User: The target is a DNA-binding protein from Pseudonocardiaceae.
Target sequence: MTNQQPLVYSVHQTASQLGVDPATPYRAIREDAFPALKIRSRYAVPTKAMEMLMDEAVDRGGLVDVAELVRQRRDEKELNRLSPGWRR
Starting nanobody, numbered sequentially: QVQLQESGGGLVQAGGSLRLSCAASGTTDNIVIMGWYRQAPGKEREFVATILRDGGASYADSVKGRFTISRDNAKNTVYLQMNSLKPEDTAVYYCAVLVLIAGGGLKFQLYWGQGTQVTVSS

A model of the two together, with the target as the first chain:
Amino acid sequence: MTNQQPLVYSVHQTASQLGVDPATPYRAIREDAFPALKIRSRYAVPTKAMEMLMDEAVDRGGLVDVAELVRQRRDEKELNRLSPGWRR
Amino acid sequence: QVQLQESGGGLVQAGGSLRLSCAASGTTDNIVIMGWYRQAPGKEREFVATILRDGGASYADSVKGRFTISRDNAKNTVYLQMNSLKPEDTAVYYCAVLVLIAGGGLKFQLYWGQGTQVTVSS
């Protein structure tokens, strides 16, 4: 049986996919360490971001650490300000 | 630590079908994403398909409409149904799983299977 995938997950759906308490992804989103859209007072996580976690692990040698992503995203944001382009 | 065992590879004629299976054992409670990659001789390993815990799947463009990924969370097993096989699908297929590491953060570890050969003849 194949379920249709929504375009975004709520924070609770994200936590369910990750097998963690909702506080964990909420904290990561607030720290700008996990992809999210903010719509009024709610966060929505693009489903593609969840799917790309495995490709990130492959690219990074088998380990993905969200805290490291926070540092990397700050650095990439600074580089993108100087060179027009969307986050890669 | 997770161990992965692939099965279901083999030789098949173009237009045929195969179903790959990959069973995970060990510390399997925190498997988040399961997927398949492949590597043909002389080429880099490439993404084939991934599947999330709720069954949400993503596919490489080259296999959309022909391959279907599925998972059985109770058995920690991921499947790849491969239909309408082409010689270009010839490769070693690797199962991969992404596991959430205990410790309170969002840290993930990737595990690979040994690979299973798929050969599609004309």

Model: All structures and binding effects here are model predictions, so experiments might show something different.

User: What does the first round, S58T+L106Y+L110Q in the nanobody, do?

Model: Predicted affinity falls sharply. In CDR2, T58 keeps serine's hydrogen bond to target E51. In CDR3, Y106 adds target L18 and A28 to its contacts, while Q110 puts a polar amide against target M54, A57 and V58. Crowding or buried polarity may be responsible, but no mutation is isolated.

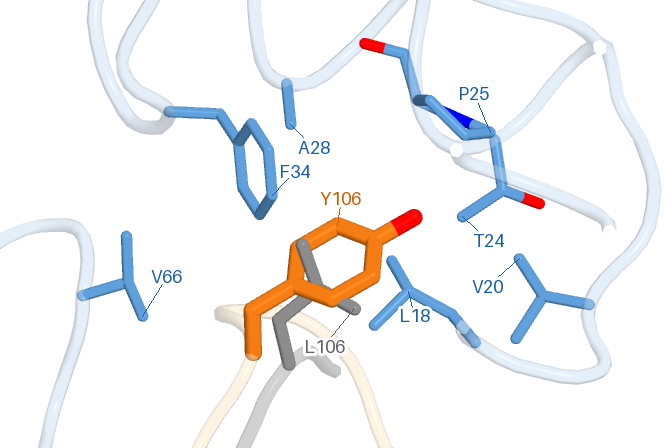
L106Y near target L18, T24, F34 and V66, with the old side chain gray, the new one orange and the target blue. Throughout, dashed lines are the polar contacts of just the one model drawn; some don't hold up in repeat predictions, and the text doesn't count them.

User: And G35F+L98T+K107R?

Model: Predicted affinity is much lower. F35 in CDR1 reaches target M54, and R107 lies against target D65 as lysine did. The smaller, polar T98 gives up leucine's hold on target L53 and M54, plausibly weakening a hydrophobic patch.

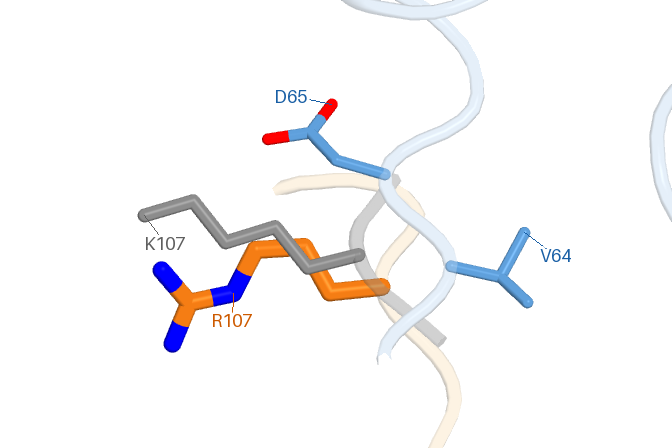
K107R beside target V64 and D65.

User: What about T50I+D54L+G55Q in CDR2?

Model: Predicted affinity is about the same. I50 adds contact with target E51, L54 loses aspartate's side-chain hydrogen bonds to target Y9 and Q17, and position 55 still makes no lasting contact. Those bonds may be dispensable, or their loss offset.

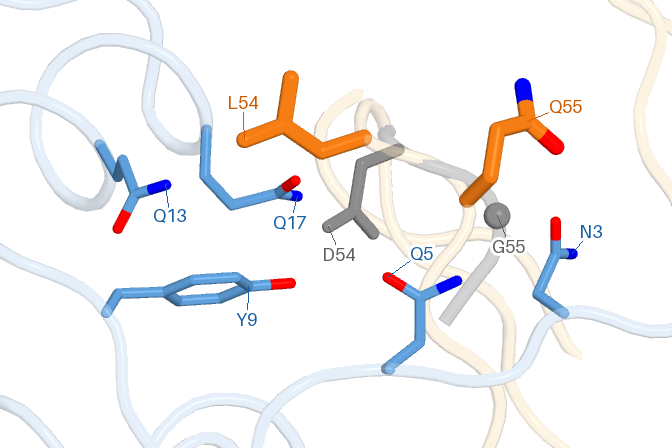
D54L+G55Q with target Y9, Q13 and Q17.

User: I33V, in CDR1?

Model: Predicted affinity barely moves. Valine touches target M54 as isoleucine does, so the extra carbon seems unnecessary.

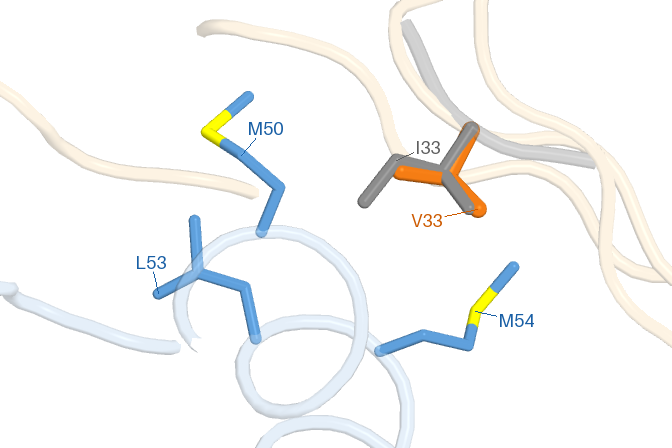
I33V near target M50, L53 and M54.

User: How does D54S+A96M+L106M+F108W fare?

Model: Predicted affinity drops steeply, and the complex is too uncertain to read new contacts. The mutations replace L106 and F108, which rest on hydrophobic target residues including F34 and L53, but the cause is unresolved.

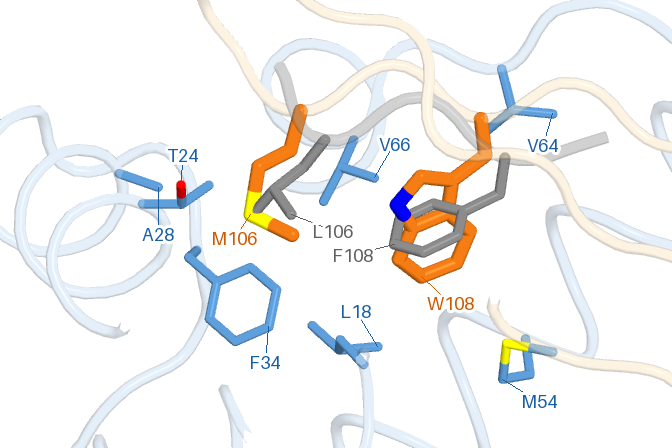
L106M+F108W with target L18, F34, V64 and V66.

User: L110W alone?

Model: Predicted affinity falls. Tryptophan keeps the backbone hydrogen bond to target G62 and adds one to the backbone of target M54, but loses leucine's packing on target M54 and A57. Nanobody I33 and Y37 also lose that methionine, suggesting the bulky ring displaces its neighbours.

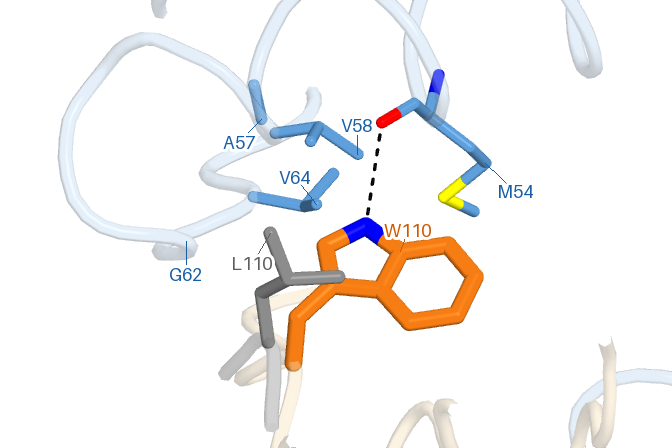
L110W near target M54, A57, V58 and G62.

User: And F108D?

Model: Predicted affinity is far lower. The backbone still pairs with target V64, but the ring's contacts with target L18 and L53 vanish. A short, charged side chain probably leaves this greasy site unfilled and is costly to strip of water.

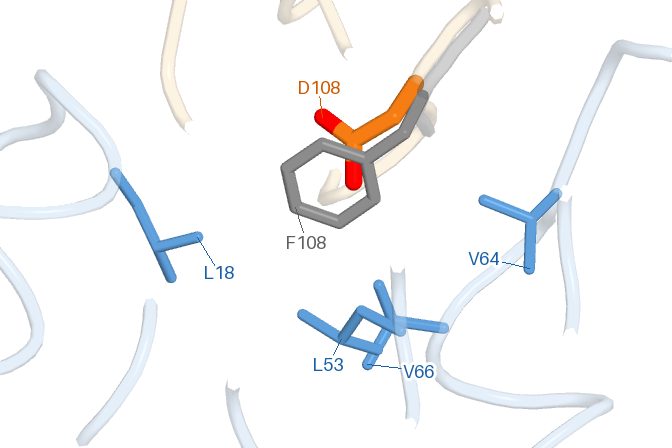
F108D with target L18, L53, V64 and V66.

User: What happens with L52R?

Model: Predicted affinity rises, making this the incumbent. Leucine in this CDR2 position only nestles against target Y9, Q17 and M50. Arginine stays against Y9 and M50, hydrogen-bonds to Y9 and forms a salt bridge with target E51. Its long chain and charged tip appear to suit this partly polar surface.

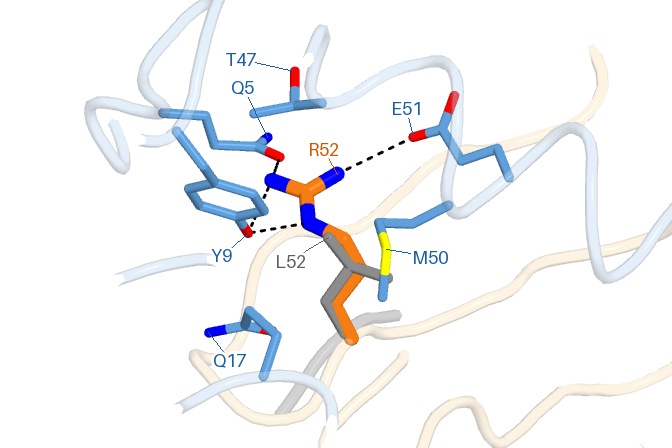
L52R among target Y9, Q17, M50 and E51.

User: Next, G56Y+A57T+A102E+K107Y on that incumbent?

Model: Predicted affinity is higher, and all four carry forward. Positions 56, 57 and 102 previously made little or no contact. Now Y56 lies against target N3 and Q5, T57 hydrogen-bonds to target N3, and E102 to target T24. Y107 adds target L63 while keeping D65. The wider footprint probably helps, though the credit cannot be divided.

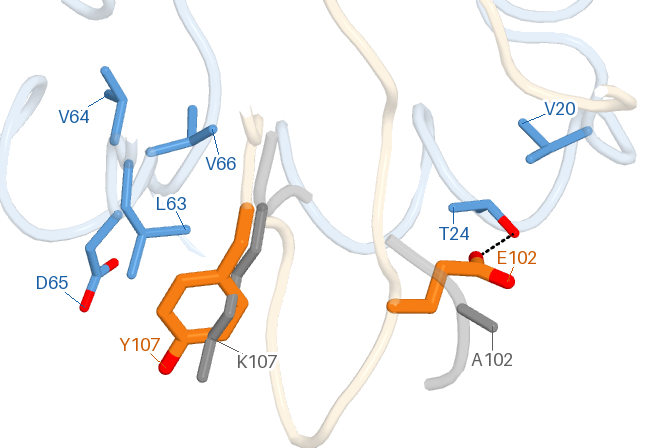
K107Y+A102E with target T24, L63 and D65.

User: V32L+L100V+L110A?

Model: Predicted affinity rises again, giving a new incumbent. In CDR1, residue 32 switches from target L18 to M54, while V100 in CDR3 stays on target L18. A110 releases target M54 and A57 but keeps its backbone bond to target G62. Nanobody L98 now reaches target A57 and V58, so the smaller alanine may allow repacking.

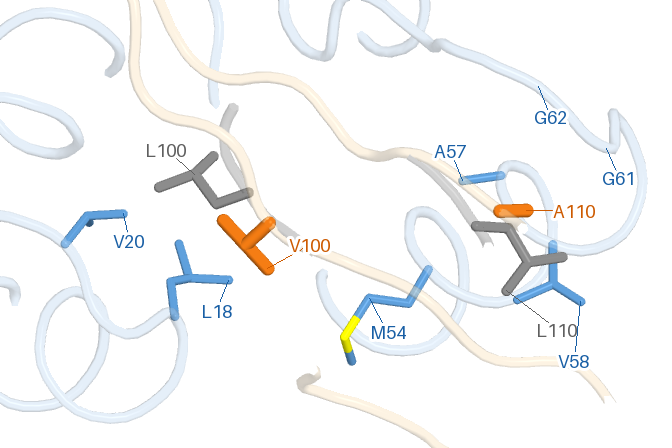
L110A+L100V with target L18, V58, G61 and G62.

User: What does Q109R do?

Model: It leaves predicted affinity essentially unchanged, so the incumbent stays. Both side chains lie along target G62 and L63, and the charge finds no partner.

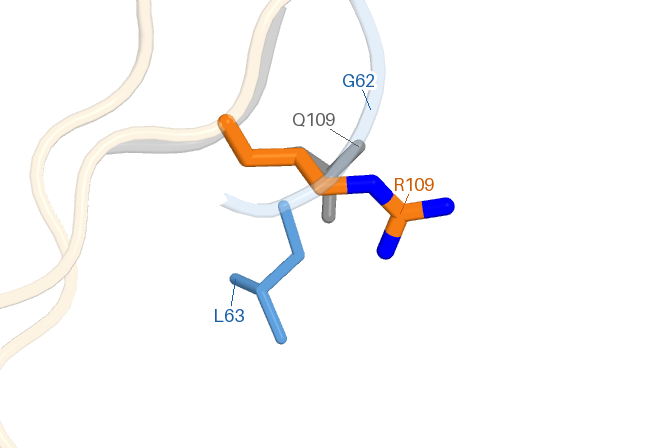
Q109R beside target G62 and L63.

User: And E102Y+G105Q+Q109L+A110G, all in CDR3?

Model: Predicted affinity is lower. Y102 trades hydrogen bonds to target T24 and the D21 backbone for one to target R27. Q105 only grazes the target, and L109 keeps glutamine's contacts. G110 loses alanine's packing on target V58 and G61, and nanobody L106 slips off target L18 and T24. Any of these losses could matter.

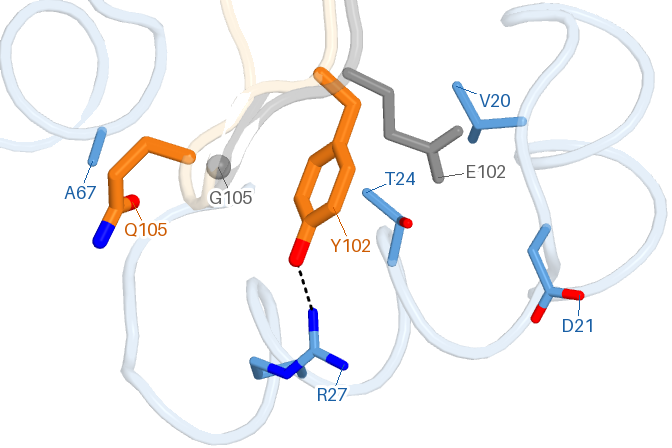
E102Y+G105Q near target D21, T24, R27 and A67.

User: L98F+E102K+L106W?

Model: Predicted affinity falls a long way, with no reliable placement of the nanobody. Larger rings replace two well-packed leucines, and the charge beside target T24 is reversed. Crowding is plausible, but remains a guess.

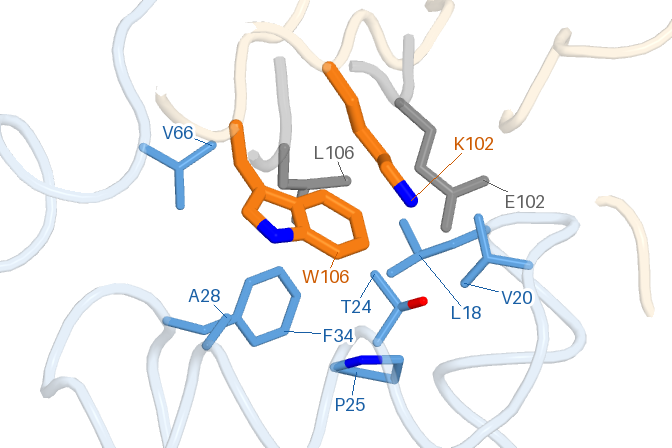
L106W+E102K with target V20, T24, F34 and V66.

User: How about R53Y+Y56I+L106I?

Model: Predicted affinity is much lower. Y53 loses arginine's hydrogen bond to the target Q17 backbone, and I56 keeps target Q5 but not N3 or Q4. Nanobody N30 and R52 lose hydrogen bonds too. I106 retains leucine's contacts and adds target P25, so the visible losses lie in CDR1 and CDR2, although isoleucine is not cleared.

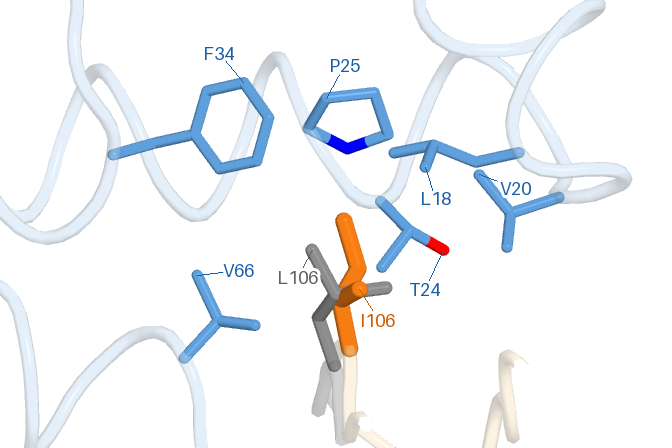
L106I among target L18, T24, P25, F34 and V66.

User: What about reverting with L32V?

Model: Predicted affinity holds steady. The side chain returns from target M54 to L18, and either seems adequate. The earlier gain therefore probably owes more to L100V, L110A or both.

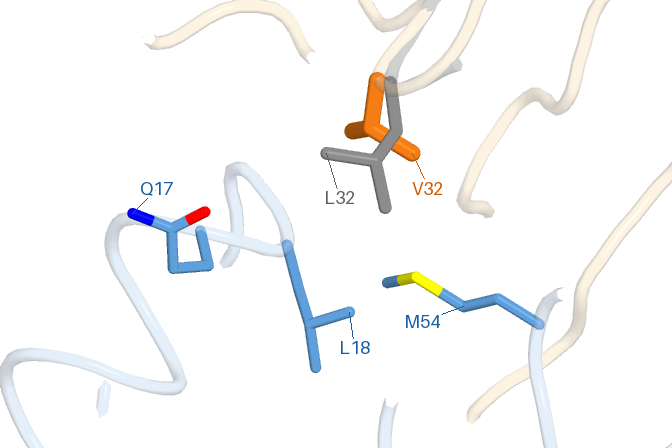
L32V near target L18 and M54.

User: Y56P?

Model: Predicted affinity falls. Tyrosine covers target N3, Q4 and Q5, whereas proline merely brushes Q5. Nanobody R52 loses its hydrogen bonds to target Q5 and Y9, and T57 a bond to target N3. Proline's constrained backbone may distort CDR2, compounding the loss of the aromatic ring.

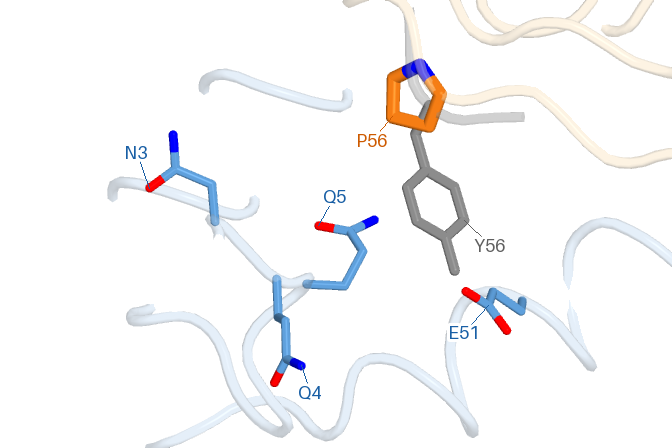
Y56P beside target N3, Q4 and Q5.

User: And L106E?

Model: Predicted affinity is far lower, and no dependable binding arrangement emerges. Leucine sits among target L18, T24, F34 and V66, a mostly nonpolar pocket that probably cannot accommodate a carboxylate.

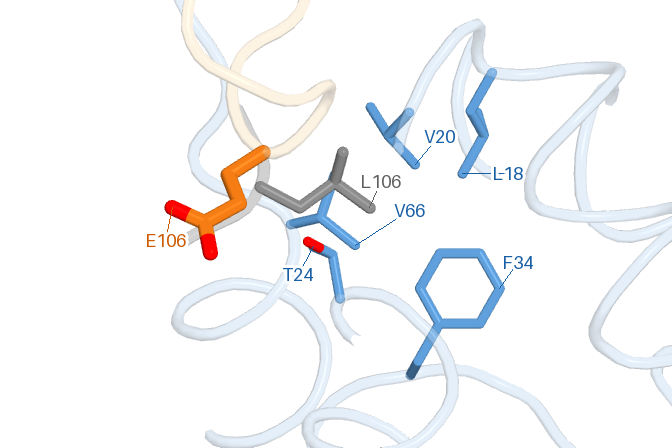
L106E with target L18, T24, F34 and V66.

User: T57V?

Model: There is no clear change in predicted affinity. Valine has threonine's shape and keeps the backbone hydrogen bond to target N3, replacing the side-chain bond with packing. The hydroxyl appears optional.

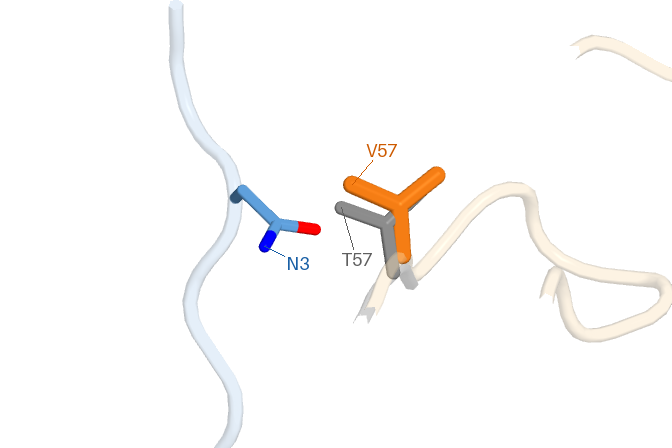
T57V beside target N3.

User: Which design is best overall?

Model: The incumbent from round ten, carrying V32L+L52R+G56Y+A57T+L100V+A102E+K107Y+L110A. Its predicted affinity is far higher than the starting nanobody's, and its interface is modelled with confidence.
Final sequence: QVQLQESGGGLVQAGGSLRLSCAASGTTDNILIMGWYRQAPGKEREFVATIRRDGYTSYADSVKGRFTISRDNAKNTVYLQMNSLKPEDTAVYYCAVLVVIEGGGLYFQAYWGQGTQVTVSS

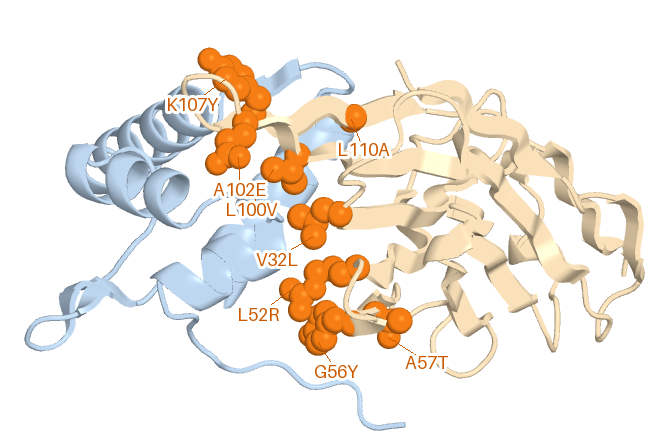
The final complex, with the target pale blue, the nanobody pale orange and side chains that differ from the start as orange spheres.

User: What does this target want from a binder?

Model: The predictions favor a CDR3 whose backbone pairs with target G62, V64 and V66 through positions 110, 108 and 106. Hydrophobic side chains accompany that pairing: L106 against target F34 and V66, F108 against target L18 and L53, and L98 against target M54, A57 and V58. Alanine suits position 110.

Around this core, they favor arginine at 52, hydrogen-bonding to target Q5 and Y9 in the final model, and tyrosine at 56 across target N3 to Q5. E102 and Y107 extend the interface, though neither is tested alone. Positions 32, 33, 57 and 109 tolerate the substitutions tried singly.

They disfavor acidic residues at 106 or 108, tryptophan at 110 and proline at 56. Every design replacing L106 has much lower predicted affinity, although only glutamate is tested in isolation, so leucine is the safest choice there.